The target is the bacterial sulfur relay protein DsrC.

Target sequence: MQKVIAGYTVDVTQEGYLVNQSQWNKDIASEIAKELGIEDLTPGHWKVIEFLQKDFAETGKIPTIRRVNKVGNIGTQELYALFPEGPLLKATKIGGLSKPVSCV

Starting minibinder sequence: SLMKSLFNDFEQFVNEDLANLGDDPAQTRRQFQAFADFMQEQYQKHKSQLSPAQKRRYERLVRKGDELERRLLQ

Modelled complex:
């Protein structure tokens, strides 16, 4: 389905995840973040988002918390501070990636 | 909710390491301890708001974590 985010017409799933990752940009990310209760994306937020995007490009999968800790060098407490209540779910949506398999 | 998300993530963390024995035991132990400490801290903070089922889940997850720790000490 189509949706307008930050003035861009994009293709999204029923749950609002980008279908076409080439449509993603930082303005879209910021608008999605606001919808999820994160008013401003800080450098700490971008560190997480960019790790997820880079790792997805290399592996084709959304990383687990353990992989984020080990490979991304991002602690669990830091993740929950930046993205309360489901950090991988929020960070992947903001980053224009697929919905994580463990989201419930 | 924060506690549901945290329990799901901790369970995944523990199950992955139990499945992948010996990946980097020292690093895994440090990361596990940090995560387990964070989970315990959050559990104590929100304990009065948790259902009996959620409290039983926490206890099961603690036991799963104890199993991981024992294997990392071998």
């Amino acid at each position: 389905m189509q949706k307008v985010i930050a003035g861009y017409t994009v293709d999204v799933t029923q749950e609002g995840y980008l279908v076409n990752q080439s449509q993603w940009n930082k303005d879209i990310a910021s608008e999605i973040a606001k919808e999820l209760g994160i008013e401003d994306l800080t450098p700490g937020h971008w560190k997480v988002i960019e790790f997820l995007q880079k790792d997805f490009a290399e592996t084709g999968k959304i990383p687990t918390i353990r992989r984020v800790n080990k490979v991304g060098n991002i602690g669990t407490q830091e993740l929950y501070a930046l993205f309360p209540e489901g950090p991988l779910l929020k960070a992947t949506k903001i980053g224009g990636l697929s919905k994580p398999v463990s989201c419930v | 909710s924060l506690m549901k998300s945290l329990f799901n993530d901790f369970e995944q963390f523990v199950n992955e390491d139990l499945a992948n024995l010996g990946d980097d035991p020292a690093q895994t132990r440090r990361q596990f301890q940090a995560f387990a400490d964070f989970m315990q801290e959050q559990y104590q903070k929100h304990k009065s708001q948790l259902s009996p089922a959620q409290k039983r889940r926490y206890e099961r997850l603690v036991r799963k974590g104890d199993e991981l720790e024992r294997r990392l000490l071998q």

All structures and binding outcomes described here are computed predictions, not measurements.

The Phe38Leu mutant is a poorer predicted binder than the starting design. Phe38, in the binder's second helix, rests against target Gln77 and Tyr80, and with leucine there the complex cannot be modelled reliably. The smaller side chain probably covers this patch less well than an aromatic ring does. Phe38 is retained.

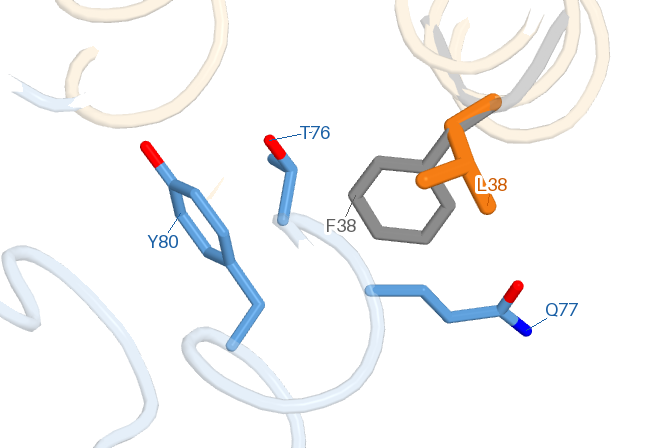
Phe38Leu overlaid on the earlier design's pose, with the old side chain gray, the new one orange, and target Thr76, Gln77 and Tyr80 blue. Here and below, any dashes link polar atoms that lie close in one sampled model; the discussion ignores those that don't recur across predictions.

Leu6Ile, in the binder's first helix, is expected to help greatly, and this mutant becomes the best design so far. Both side chains lie against target Tyr80, and the backbone hydrogen bond to that residue persists, while binder Asp23 loses its salt bridges to target Arg66 and Lys70. These contacts do not explain the gain, although the β-branched isoleucine may fit the tyrosine ring more snugly.

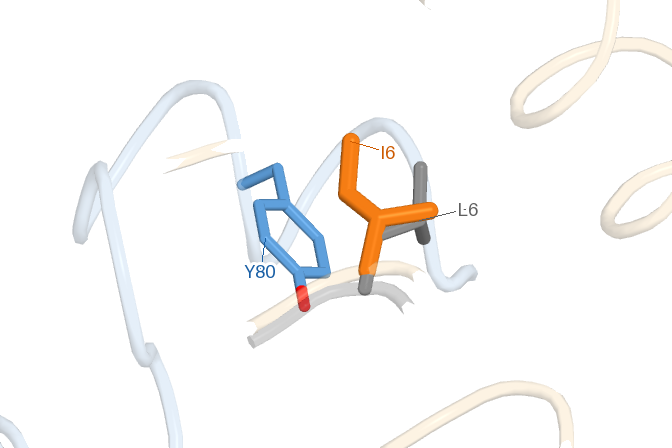
Leu6Ile beside target Tyr80.

Adding Asp17Ala gives a better predicted binder, and the mutation is carried forward. The first-helix aspartate forms a salt bridge with target Arg66, which alanine hardly reaches. In exchange, binder Asp23 regains its salt bridge to Arg66, and both its backbone and binder Gln27 form hydrogen bonds to target Lys70. Removing one carboxylate may free the arginine to pair with another in the binder's loop.

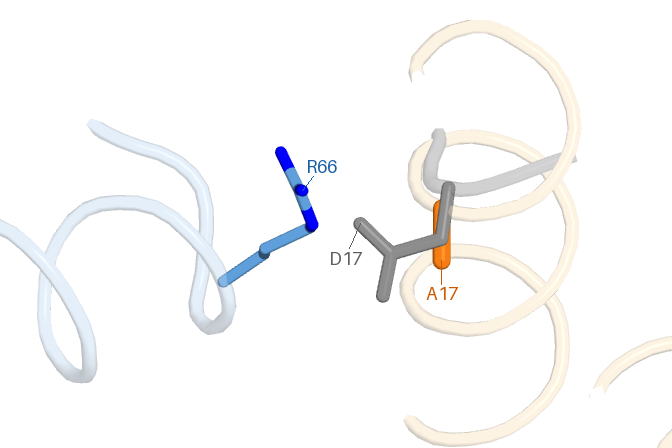
Asp17Ala beside target Arg66.

Glu41Met leaves predicted binding essentially unchanged and is not kept. Glutamate and methionine alike only graze target Gln77 from this second-helix position, which suggests that it is too peripheral for the loss of charge to matter.

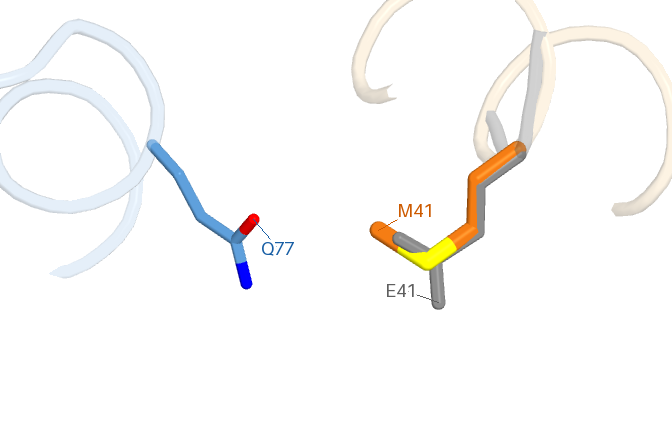
Glu41Met near target Gln77.

The Glu16Trp mutant is a far poorer predicted binder than the best design so far. From the first helix, Glu16 lies against target Thr64 and Arg66, forming a hydrogen bond with the former and a salt bridge with the latter. Tryptophan keeps no stable contact, and the binder docks differently. A bulky, uncharged ring seems ill suited to this polar site.

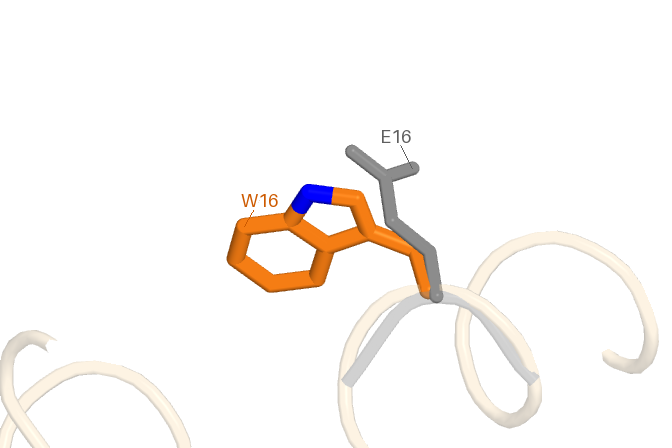
Glu16Trp, with the earlier binder overlaid on the new pose and no target residue close enough to show.

Ser1Asn+Glu16Asp is expected to hurt. At the binder's N terminus, the backbone hydrogen bond from Ser1 to target Glu85 gives way to a marginal contact. Asp16 preserves the salt bridge to target Arg66 but loses target Thr64, presumably because it is one methylene shorter. Binder Asp23 and Thr28 also lose hydrogen bonds to target Lys70. Either mutation could be responsible, and neither is kept.

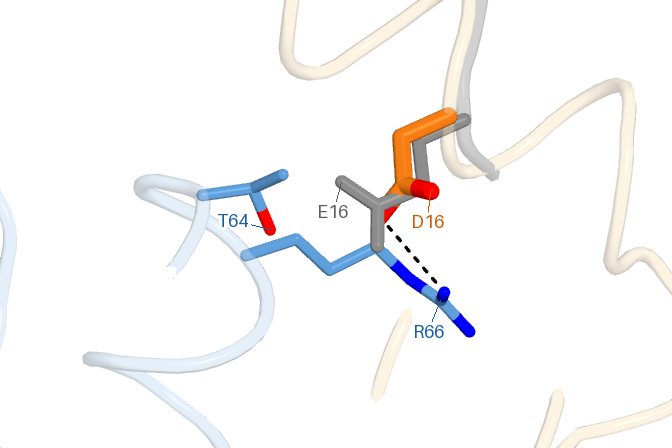
Glu16Asp with target Thr64 and Arg66.

Leu2Glu+Phe35Tyr yields a much poorer predicted binder, for which no dependable placement on the target emerges. In the best design so far, Leu2 in the first helix sits against target Tyr80, and Phe35 in the second against target Thr76. The mutations bring a charge and a hydroxyl into these contacts. Both groups can be costly to bury, but their effects cannot be separated here.

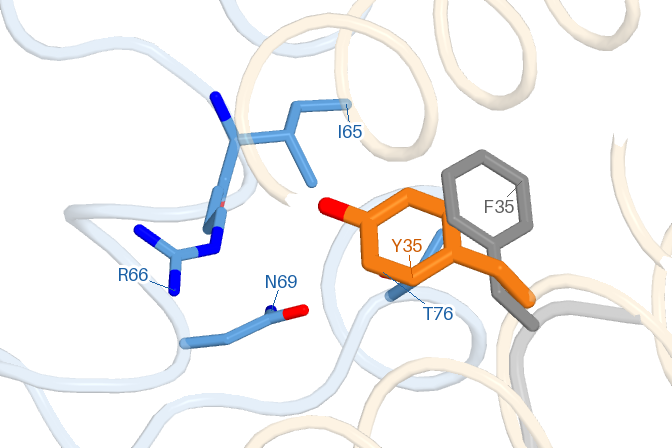
Phe35Tyr overlaid on the earlier design's pose, with target Ile65, Arg66, Asn69 and Thr76.

Ile6Glu is expected to hurt severely. Glutamate still lies against target Tyr80, but the backbone hydrogen bond made by Ile6 is gone, and the tyrosine also loses its contact with binder Leu2 and a hydrogen bond with binder Ser5. A new contact between binder Phe35 and target Ile65 does not compensate. A charge at position 6 appears to unsettle the whole cluster around the tyrosine ring.

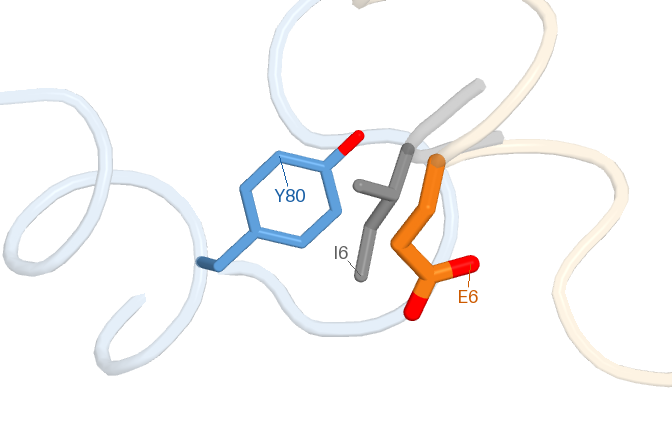
Ile6Glu beside target Tyr80.

The Phe35Tyr+Glu41Asp mutant is a far poorer predicted binder, and its bound arrangement is uncertain. Before mutation, Phe35 rests on target Thr76, whereas Glu41 only skims target Gln77. Because position 41 tolerates methionine and both mutants carrying Tyr35 fare badly, the added hydroxyl is the likelier cause, although it is not tested alone.

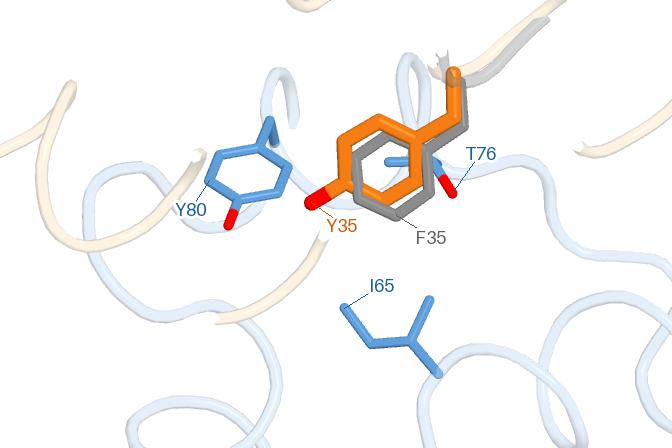
Phe35Tyr with target Ile65, Thr76 and Tyr80.

Combining Glu16Leu+Phe35Gln is expected to hurt greatly. The binder shifts to another pose, in which Leu16 has no lasting contact to replace those of glutamate with target Thr64 and Arg66. Position 35 leaves target Thr76 for target Ser102 and Cys103. Placing a nonpolar residue at a polar contact and a polar one at a packing site plausibly undermines the original fit, though the share of each is unknown.

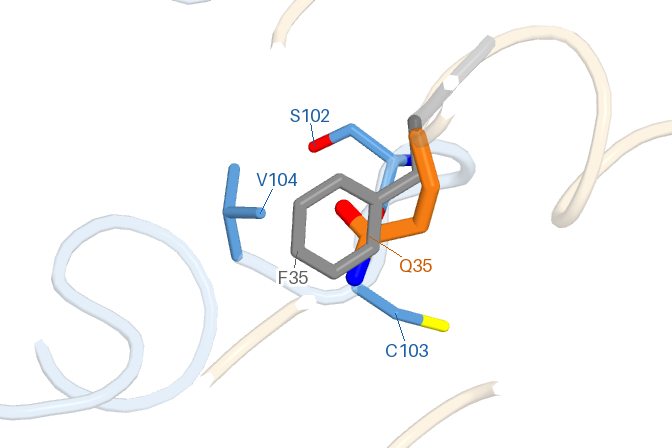
Phe35Gln with target Ser102, Cys103 and Val104, the earlier binder overlaid on the new pose.

With Ser5Asn+Glu16Asp, the design is a much poorer predicted binder. Ser5, in the first helix, hydrogen-bonds to target Tyr80 and to the backbone of target Gly86. Asparagine retains only the backbone hydrogen bond to Tyr80 and bonds to the backbone of target Glu85 instead of Gly86. Asp16 again holds target Arg66 but lets go of Thr64, and added contacts from binder Asp23 and Phe35 do not make up the difference. The drop exceeds that of Ser1Asn+Glu16Asp, suggesting that the small serine hydroxyl matters at position 5.

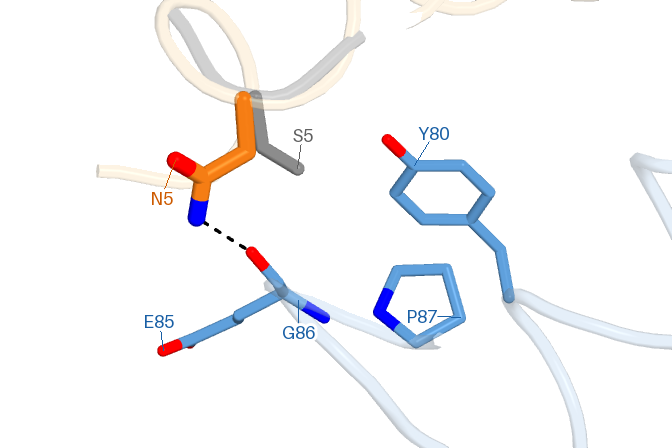
Ser5Asn with target Tyr80, Glu85, Gly86 and Pro87.

Phe13Trp+Gln27His is expected to help, and both mutations pass into the best design so far. Phe13, in the first helix, contacts only target Arg66, whereas tryptophan also reaches target Ile65 and hydrogen-bonds to target Asn69. In the second helix, His27 stays against target Lys70 without the hydrogen bond that glutamine makes. Nearby, binder Ala17 settles against Arg66 and binder Asp23 gains a salt bridge to Lys70, while binder Thr28 and Gln31 lose hydrogen bonds. The larger indole ring and its NH donor offer a plausible explanation, but His27 may also contribute.

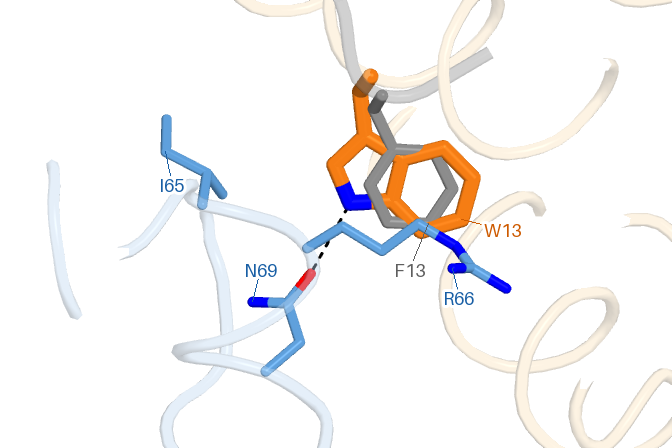
Phe13Trp with target Ile65, Arg66 and Asn69.

On this background, Glu16Asp+Ala17Ile gives a far poorer predicted binder. Glu16 engages target Thr64 and Arg66, and Ala17 lies against the same arginine, but the mutant adopts a different pose in which neither position keeps a stable contact. The shorter acid may lack reach, the branched isoleucine may crowd the arginine, or both.

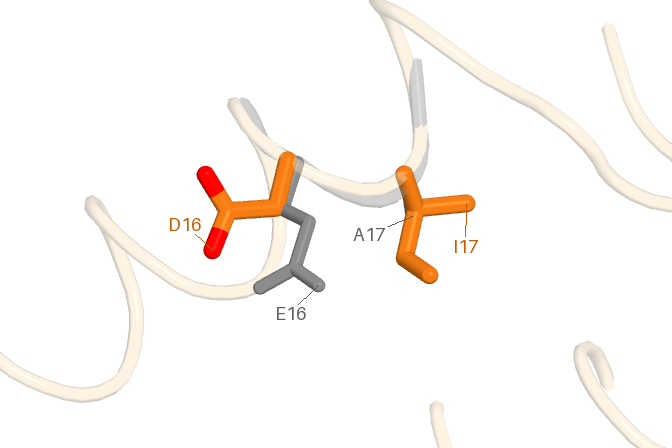
Glu16Asp+Ala17Ile, with the earlier binder overlaid on the new pose and no target residue near enough to show.

Ser1Tyr is expected to hurt substantially. The backbone hydrogen bond from Ser1 to target Glu85 disappears, and tyrosine merely brushes that residue. Asparagine loses the same bond, so serine may help position the N terminus, although this small change in contacts does not fully explain so large an effect.

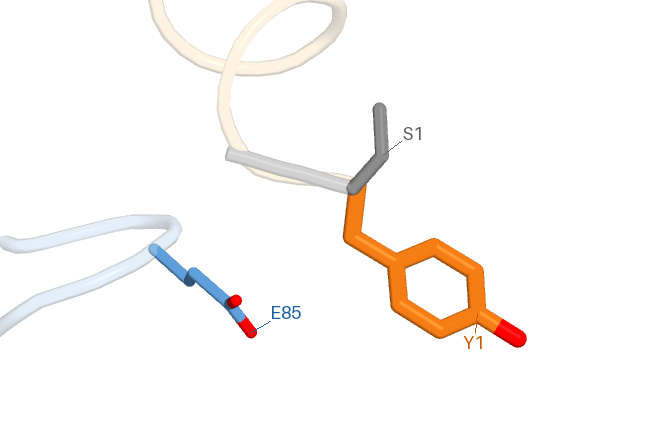
Ser1Tyr near target Glu85.

The Phe35Arg mutant is a much poorer predicted binder. A long, charged side chain replaces the ring that meets target Thr76, and the binder can no longer be placed with confidence. Every replacement tried at position 35 is more polar than phenylalanine and accompanies a large predicted loss, which points to a need for nonpolar packing here.

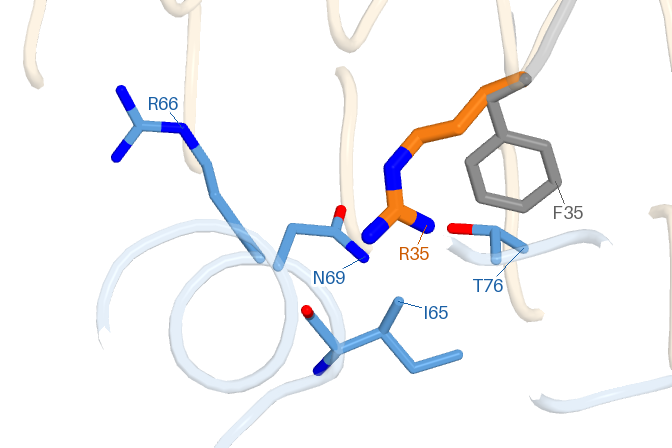
Phe35Arg overlaid on the earlier design's pose, with target Ile65, Arg66, Asn69 and Thr76.

Asp9Asn, in the first helix, is expected to hurt. Asparagine keeps both the contact with target Ile65 and the hydrogen bond to target Tyr80, and it additionally touches target Val104, so the contacts do not account for the result. A carboxylate may simply accept a hydrogen bond from tyrosine better than a neutral amide does.

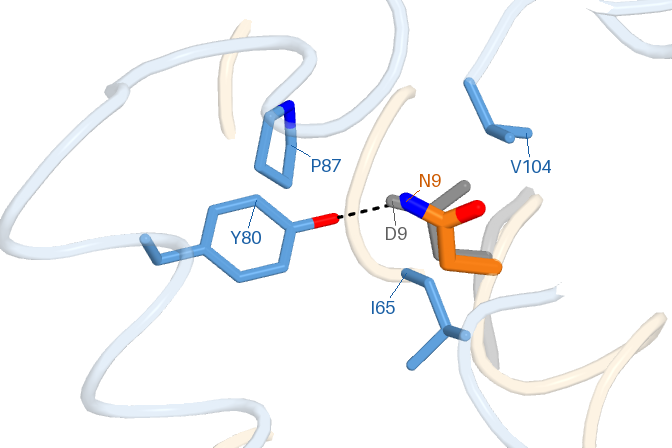
Asp9Asn with target Ile65, Tyr80, Pro87 and Val104.

Ala53Glu makes no appreciable difference to predicted binding and is not adopted. The position lies in the binder's third helix, where neither alanine nor glutamate has a persistent contact with the target.

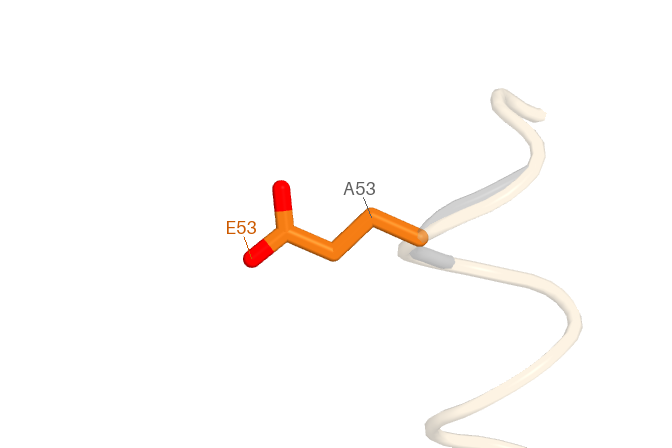
Ala53Glu, with no target residue close enough to show.

The best design overall carries Leu6Ile+Phe13Trp+Asp17Ala+Gln27His. It is a far better predicted binder than the starting design, and its interface is modelled with confidence.

Final minibinder sequence: SLMKSIFNDFEQWVNEALANLGDDPAHTRRQFQAFADFMQEQYQKHKSQLSPAQKRRYERLVRKGDELERRLLQ

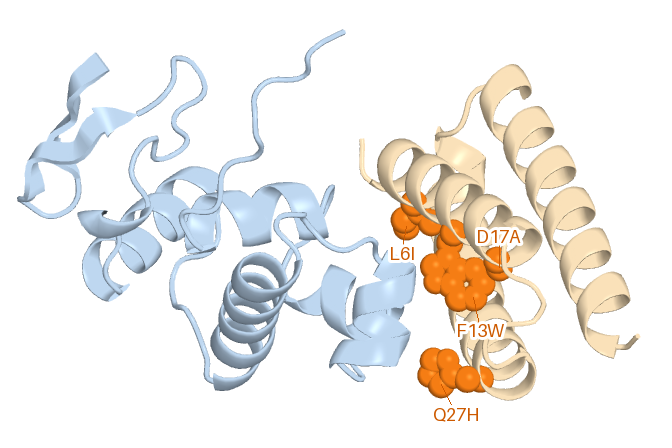
The whole final complex, with the target pale blue, the binder pale orange and the side chains that differ from the start as orange spheres.

The predictions favor a binder whose first two helices cover two neighboring regions of DsrC. Around target Tyr80 and Thr76, they favor nonpolar packing: isoleucine over leucine at binder position 6, phenylalanine at 35 and 38, and probably leucine at 2. Small polar residues complete this region, with binder Ser1 bonding to target Glu85, binder Ser5 to target Tyr80 and Gly86, and binder Asp9, preferred over asparagine, to Tyr80.

Around target Arg66, the predictions favor a glutamate at binder position 16, long enough to reach target Thr64 as well, and a small alanine rather than aspartate at 17. Binder Asp23 supplies the salt bridges to target Arg66 and Lys70. Tryptophan at 13, spanning target Ile65, Arg66 and Asn69, is favored together with histidine at 27.

The changes to avoid are charge at positions 6 and 35, a smaller aliphatic residue at 38, and bulky aromatics at 1 and 16. Double mutants also argue, less directly, against charge at 2, asparagine at 5, a shortened or nonpolar side chain at 16, added bulk at 17 and neutral polar groups at 35. Methionine at 41 and glutamate at 53, at the rim of the interface and away from it respectively, are predicted to make little difference.